# Side-chain preferences of a minibinder against a grass gamma-glutamylcyclotransferase family protein

A glutamate projects from a strand of the target, a gamma-glutamylcyclotransferase family protein from the grasses (Poaceae), placing a negative charge in a site rich in valine, proline and alanine.

Target sequence: MAEATPTMVFVYGTLKRGFPNHSLLVASATPFVGAASTAGPASLIIGPYSVPFLLPTPASASSGRVVSGELYAPSPAALAELDALEGTHIGVYERRPITVVVDGSGEVVQAEAYFAHPSYAEALWRRCGGEEAEIGEYTVDHAGEYVPKSERLADAAGLIDAIHRFVATATDNRRRAHGLLP

Starting sequence of the 71-residue helical minibinder: QSKEQVYRLYMGAIRRALEEGDEEEAILVAAAFIEAYREYSGGPGGYDPEAYRPLFKPEVFERFLEYLRRQ

Structure prediction before any mutation:
């Protein structure tokens, strides 16, 4: 039986150093282990509020690319706080295994990352443009458009509702475009 | 992860921080490893801050001890 060890978390978006939510890792005294990248292709897209999403299943055998990010070692208490922030209880993200490679050393680490919840992930991917929307890095330009939770107005019910509305808009647009074709 | 891999990852992070001159990060990583050992090993012992003395310059080691006292 394996002895308990700390969970290593791969972050690829707003939790990265210099990005909007990094202070949450600082506040919990979560150590930076190193820059890292996914060991194989992964699908990263940008959704509502300029929020990044890793997809839980590759969209196709030809999609995806190496995604760059950072590896951290949260305490159990810090990990629970990250789960709450990432809304795992309400189906925003799921924390799942991912294999990453630490930059420089090349060490292969069995980490965990927050993936888009399966209930919406495929629909969101299609709405964003499919394979053409996939990126290898969440950049400072993306973060410049990021809308933090505290700035999302009361009439925006939250990220999950924004995702559902975003996906629904694409469905309406396809139906209208289809009906206009001869 | 094995405990051996966790040890390598933490030690690598400490050494990298020190090589880059980021003494505060090195202290943070060392302190976090001591805390992780306590939390994941389930008991007292095995997290002796003195084991870190050879990794740090004397003045940095004193700052590390001060950091631990404030936690």
């Amino acid at each position: 039986m394996a002895e308990a060890t700390p969970t290593m978390v791969f972050v690829y978006g707003t939790l990265k150093r210099g990005f909007p939510n990094h202070s949450l890792l600082v506040a919990s005294a979560t150590p930076f282990v190193g820059a890292a990248s996914t060991a194989g292709p992964a699908s990263l897209i940008i959704g509502p509020y300029s929020v990044p999403f890793l997809l839980p299943t590759p969209a196709s055998a030809s999609s995806g690319r190496v995604v760059s990010g950072e590896l951290y070692a949260p305490s159990p208490a810090a990990l629970a706080e990250l789960d709450a922030l990432e809304g795992t209880h309400i189906g925003v993200y799921e924390r799942r295994p991912i294999t990453v490679v630490v930059d420089g050393s090349g060490e292969v680490v069995q980490a965990e990352a927050y993936f888009a919840h399966p209930s919406y992930a495929e629909a969101l991917w299609r709405r964003c443009g499919g394979e053409e929307a996939e990126i290898g890095e969440y950049t400072v330009d993306h973060a410049g458009e990021y809308v933090p939770k505290s700035e999302r107005l009361a009439d925006a019910a939250g990220l999950i509702d924004a995702i559902h509305r975003f996906v629904a808009t694409a469905t309406d647009n396809r139906r209208r475009a289809h009906g206009l074709l001869p | 992860q094995s405990k051996e891999q966790v040890y390598r990852l933490y030690m690598g992070a400490i050494r990298r921080a020190l090589e880059e001159g980021d003494e505060e990060e090195a202290i943070l990583v060392a302190a976090a490893f001591i805390e992780a050992y306590r939390e994941y090993s389930g008991g007292p012992g095995g997290y002796d801050p003195e084991a870190y003395r050879p990794l740090f310059k004397p003045e940095v080691f004193e700052r590390f001890l001060e950091y631990l006292r404030r936690q």

All structures and binding effects described here were computed, and none was measured. Each mutant carried edits to the binder and was compared with the parent, the best design at that point.

## The polar contacts and the second helix

The first mutant combined Arg8 to Lys with Glu25 to Leu. Arg8, in helix 1, had formed a salt bridge with target Glu107, and Glu25, in helix 2, had hydrogen-bonded to the backbone of target Phe32. The pair was predicted to be highly unfavorable for binding, and no reliable complex emerged. Lysine has less reach than arginine and a leucine side chain cannot hydrogen-bond, so either edit could have been responsible.

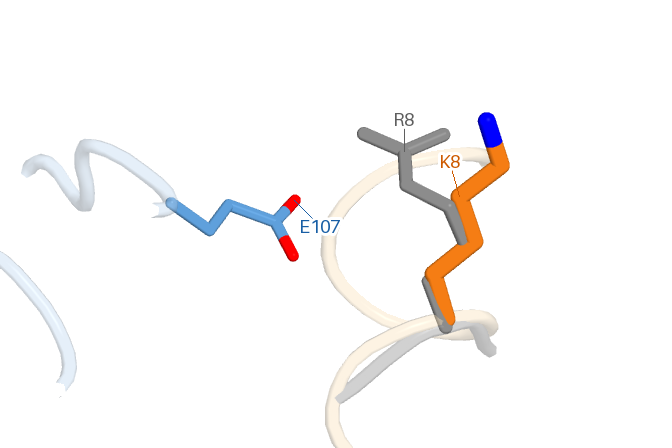
Arg8 to Lys overlaid on the parent's pose beside target Glu107, with the old side chain gray, the new one orange and the target blue. Dashes in these pictures mark polar contacts in a single prediction; the text goes by what most predictions agree on, which may be fewer bonds.

Glu25 to Gln was paired with Leu28 to Phe, replacing helix 2 residues that had met target Phe32 and Ala29, respectively. The computed effect was inconsequential. Phe28 spread across target Ala29, Thr30 and Pro31, while Gln25 only grazed Phe32, so added packing may have offset the lost hydrogen bond.

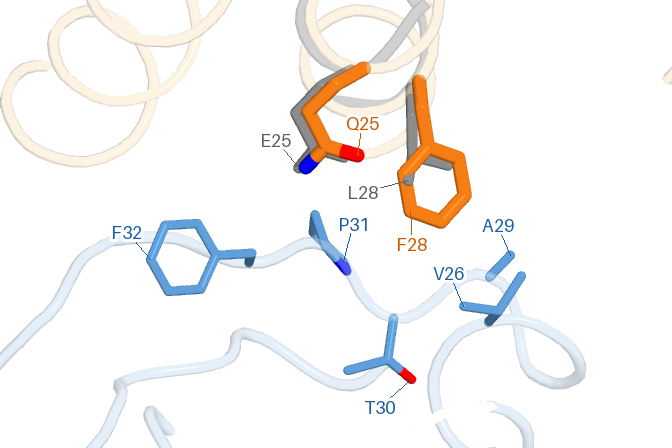
Leu28 to Phe and Glu25 to Gln, with target Ala29, Thr30, Pro31 and Phe32.

Glu39 to Arg reversed the charge of a helix 2 residue lying against target Pro76. The modelled hold on the target tightened, and this mutant became the parent. Arg39 still rested on Pro76, while binder Gln1 and Leu9 lost their packing with target Met8, and binder Tyr10 with target Pro31. These contacts did not explain the gain.

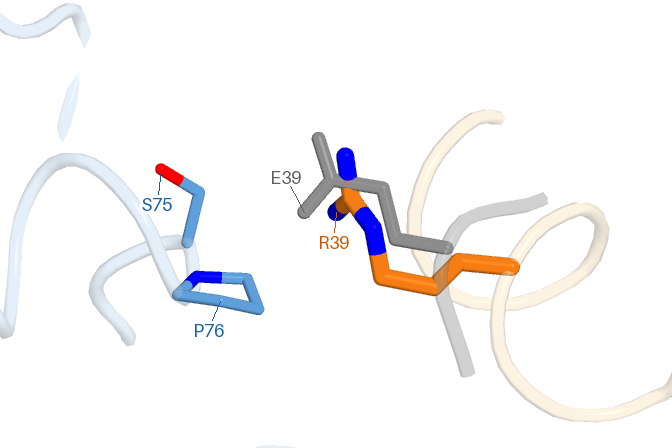
Glu39 to Arg, with target Ser75 and Pro76.

Arg16 to Gly was combined with Tyr67 to Ile. Arg16, in helix 1, had hydrogen-bonded to the backbone of target Val33, whereas Tyr67, in helix 4, had scarcely reached target Ala29. Predicted affinity fell sharply, and the binder could not be placed with confidence. Glycine removes the bonding side chain and tends to destabilize helices, making it the likelier cause, although neither edit was tested alone.

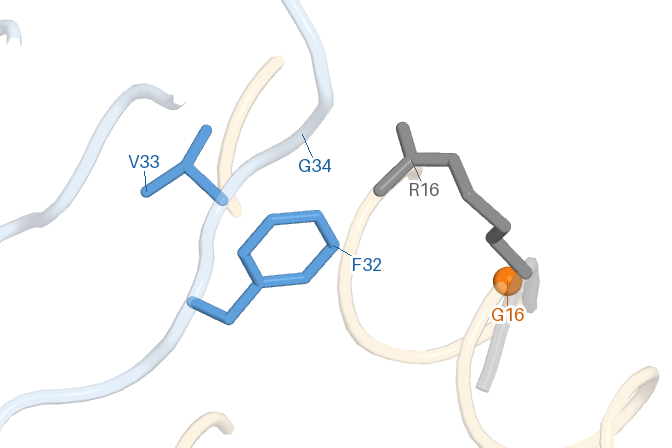
Arg16 to Gly, with target Phe32, Val33 and Gly34.

Glu25 to Trp and Ser41 to Ile both lay in helix 2, where the glutamate had bonded to the backbone of target Phe32 and the serine had no persistent partner. Together they were modelled as strongly unfavorable for binding, with no well-defined complex. The bulky indole may have fitted poorly beside the target loop, but the isoleucine could also have contributed.

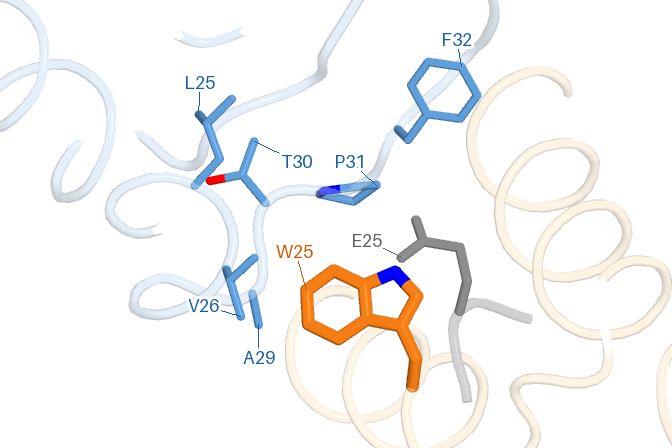
Glu25 to Trp, with target Val26, Ala29, Pro31 and Phe32.

Gln5 to Arg altered a helix 1 residue that had lain against target Glu107 and hydrogen-bonded both to it and to the backbone of target Val108. The prediction judged this severely detrimental and gave no dependable placement. A glutamine amide both donates and accepts hydrogen bonds, and the longer arginine, only a donor, probably could not reproduce that arrangement despite its complementary charge.

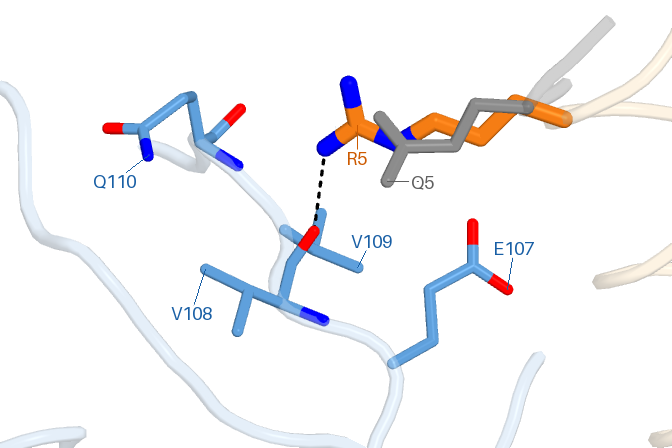
Gln5 to Arg, with target Glu107, Val108, Val109 and Gln110.

## The target's proline-bearing loops

Tyr40 to Arg replaced a helix 2 ring that had covered target Ala4, Thr5 and Pro6. The binder's predicted hold loosened. Arg40 merely brushed Ala4, and binder Arg39 left target Pro76, although binder Leu9 gained contact with target Glu107. A flexible, charged chain was apparently a poor substitute for a flat surface against this loop.

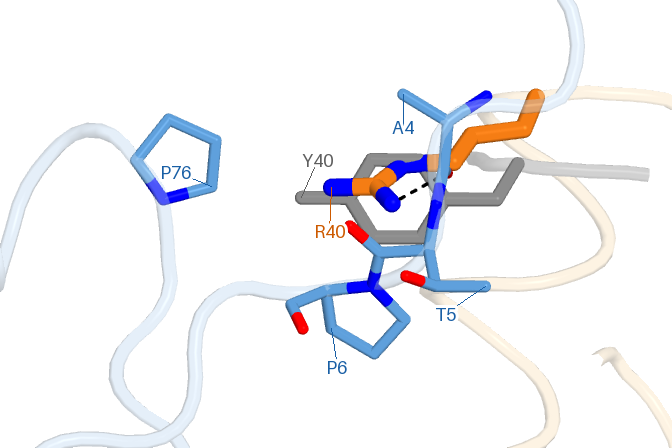
Tyr40 to Arg, with target Ala4, Thr5, Pro6 and Pro76.

Tyr40 to Phe removed only the hydroxyl from the same ring. Computed affinity was essentially unchanged, and the parent kept its tyrosine. Phe40 preserved the packing on target Ala4, Thr5 and Pro6 and also reached Glu3, suggesting that the ring mattered more than the hydroxyl.

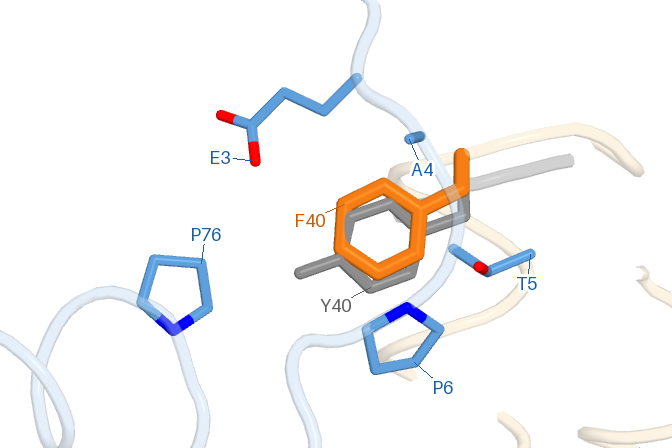
Tyr40 to Phe, with target Glu3, Ala4, Thr5 and Pro6.

Val29 to Thr and Arg39 to Ala changed helix 2 residues that had rested on target Pro31 and Pro76, respectively. The combination was predicted to be unfavorable for binding. Both contacts persisted, while binder Ala36 gained packing on target Pro6 and binder Leu28 lost target Ala29. Given the earlier benefit of Arg39, losing its length or charge was a plausible cause.

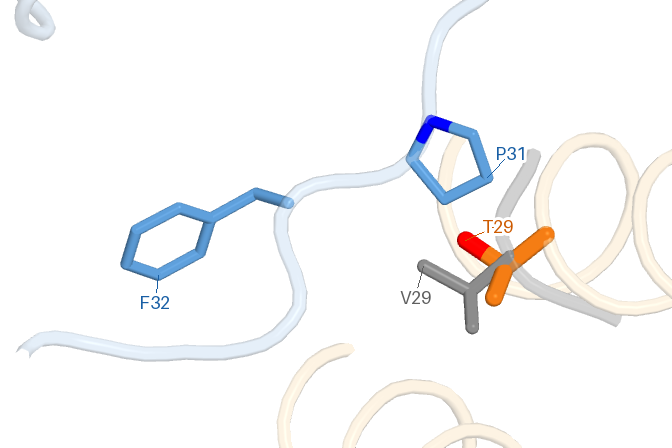
Val29 to Thr, with target Pro31 and Phe32.

Ala36 to Tyr accompanied Tyr40 to Lys, one turn along helix 2. The alanine had lightly touched target Pro6, beside the tyrosine's patch of Ala4, Thr5 and Pro6. In the calculation this mutant was highly detrimental, and its position on the target was unresolved. Lysine probably forfeited the ring's packing, and the new tyrosine may have crowded the loop.

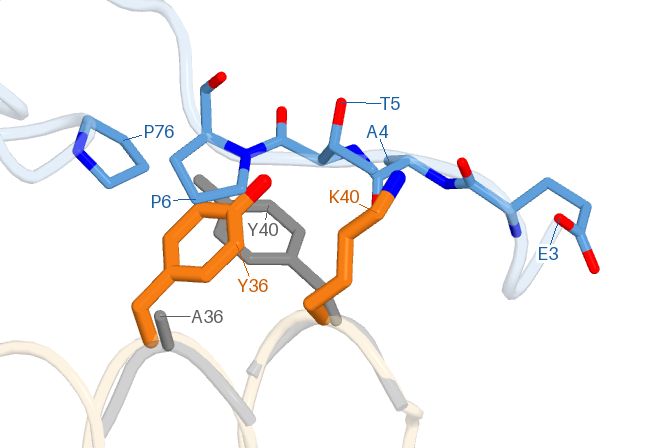
Tyr40 to Lys and Ala36 to Tyr overlaid on the parent's pose, with target Glu3 through Pro6 and Pro76.

## The nonpolar strand surface and its margins

Leu9 to Lys put a charge where helix 1 had packed against target Val33 and Val109. The modelled hold became far looser, with no credible docking arrangement. Burying an ammonium group against two valines would cost it its hydration, which likely accounted for the result.

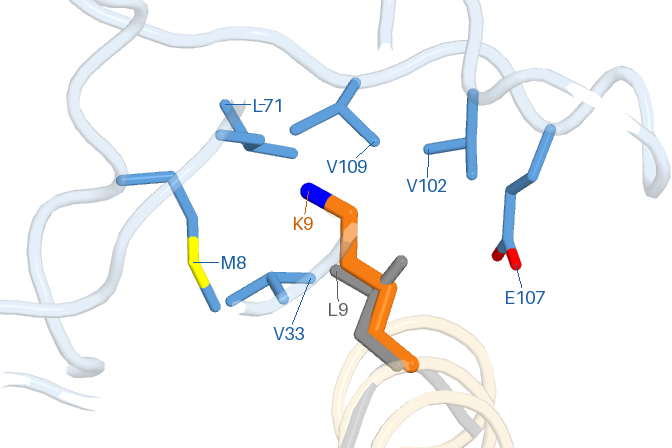
Leu9 to Lys overlaid on the parent's pose, with target Met8, Val33 and Val109.

Gln1 to Met was combined with Val29 to Thr. In the parent, the terminal Gln1 had only skimmed target Thr5, Val109 and Gln110, while Val29 sat on target Pro31. Predicted affinity improved, and both edits were carried forward. Met1 and binder Leu9 now packed against target Met8, Thr29 stayed on Pro31, and binder Leu28 lost target Ala29. The nonpolar cluster around Met8 offered a reasonable explanation, though the methionine edit was not isolated.

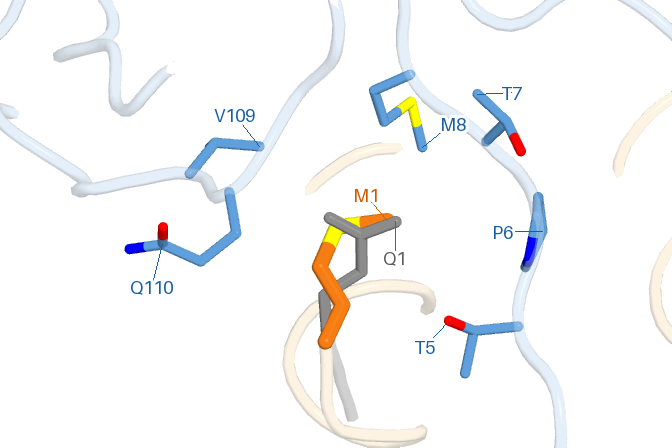
Gln1 to Met, with target Thr5, Met8, Val109 and Gln110.

Leu28 to Trp and Ser41 to Phe added rings to helix 2, where the leucine now lay on target Pro31 and the serine still lacked a stable contact. The pair was computed to be favorable for binding and became the parent. Trp28 met target Ala29, and Phe41 met target Thr5, which binder Val6 relinquished. Binder Glu20 also gained a salt bridge to target Arg17. Broader coverage of the two loops may have helped, but the credit could not be divided.

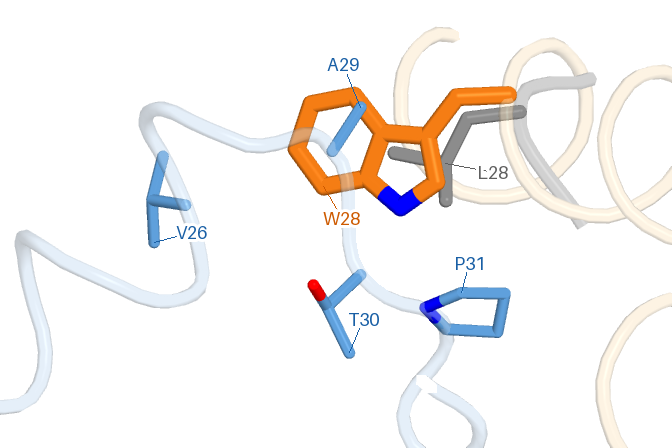
Leu28 to Trp, with target Val26, Ala29, Thr30 and Pro31.

Glu20 to Ser removed the helix 1 carboxylate paired with target Arg17. The prediction rated the edit inconsequential, and it was not retained. Ser20 made no lasting contact, so the bridge probably contributed little, as is common for ion pairs exposed to water.

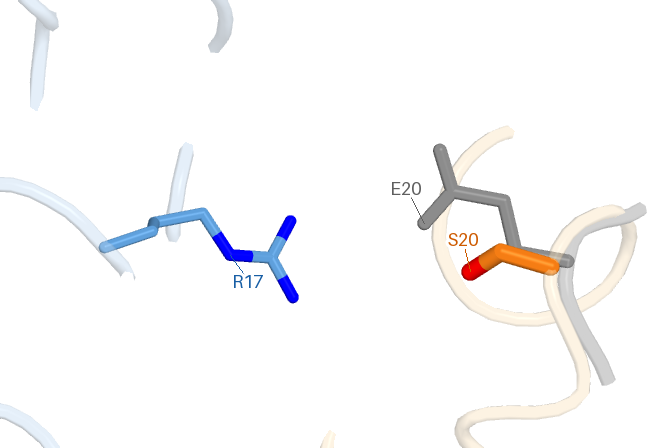
Glu20 to Ser, with target Arg17.

## The packing face of the two helices

Val6 to Leu, in helix 1, was paired with Tyr40 to Glu. Both old residues had touched target Pro6, and the tyrosine also Glu3 and Thr5. The expected hold was much looser. The binder adopted a different pose, in which Leu6 had no steady partner and Glu40 hydrogen-bonded to target Tyr49 and lay against it and Leu153. The shift suggested that the original loop packing had been disrupted by one or both edits.

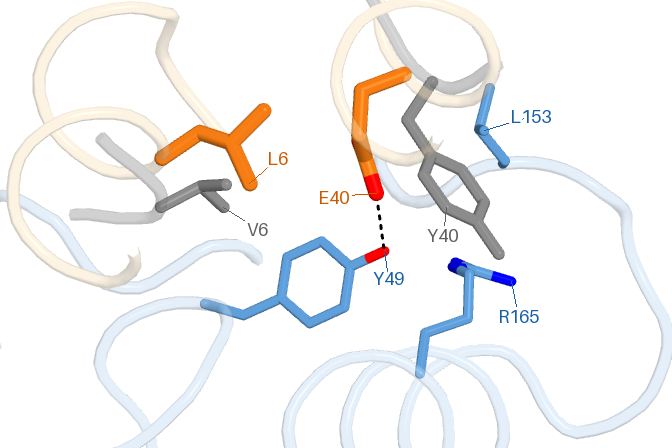
Tyr40 to Glu and Val6 to Leu, with the parent overlaid on the new pose beside target Tyr49, Leu153 and Arg165.

Tyr10 to Leu and Thr29 to Leu altered the helix 1 contact with target Ala73 and the helix 2 contact with target Pro31. Modelled affinity was greatly reduced, and no trustworthy complex formed. Leucine may have been too short at position 10, too bulky at position 29, or both.

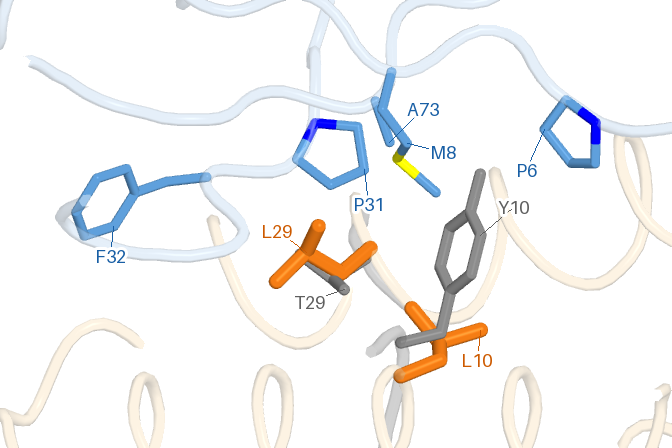
Tyr10 to Leu and Thr29 to Leu overlaid on the parent's pose, with target Pro31, Phe32 and Ala73.

Trp28 to Ala and Tyr40 to Glu replaced the ring on target Ala29 and the ring on target Glu3, Thr5 and Pro6. This was predicted to be very unfavorable for binding, leaving the binder's placement uncertain. Lost packing on both loops was the probable cause, perhaps compounded by repulsion between Glu40 and target Glu3.

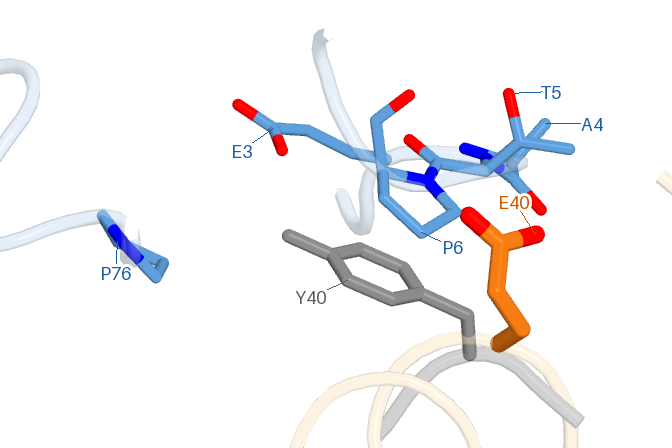
Tyr40 to Glu overlaid on the parent's pose, with target Glu3, Ala4, Thr5 and Pro6.

## The interface as a whole

The best design carried Gln1 to Met, Leu28 to Trp, Val29 to Thr, Glu39 to Arg and Ser41 to Phe. It ranked far above the start in predicted binding, with a confidently modelled interface.

Its sequence was: MSKEQVYRLYMGAIRRALEEGDEEEAIWTAAAFIEAYRRYFGGPGGYDPEAYRPLFKPEVFERFLEYLRRQ

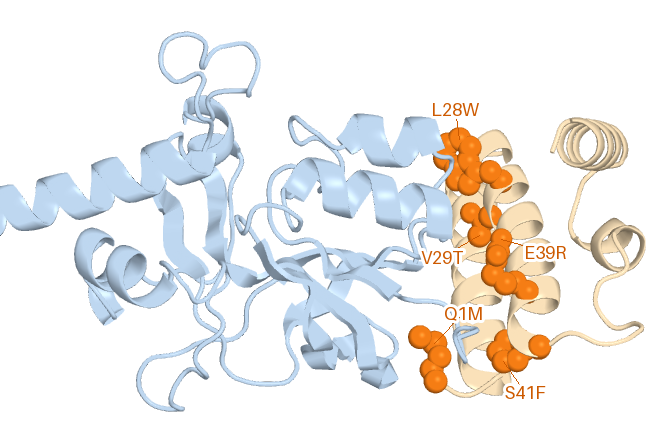
The final complex, with the target pale blue, the binder pale orange and side chains differing from the start as orange spheres.

Along helix 1, the predictions favored a hydrogen-bonding amide at Gln5, facing target Glu107 and Val108, and a nonpolar Leu9 against target Val33 and Val109. Along helix 2, they favored arginine over glutamate at position 39 and an aromatic ring, tyrosine or phenylalanine, at position 40 on the target's amino-terminal loop. Paired edits gave less direct support for keeping binder Arg8, Tyr10 and Arg16, and for methionine at position 1, a small branched residue at 29 and aromatics at 28 and 41. The salt bridge from binder Glu20 appeared dispensable. The predictions argued against arginine at position 5, lysine at 9 and charged residues at 40, and more tentatively against large hydrophobic or aromatic side chains at 25 and 36.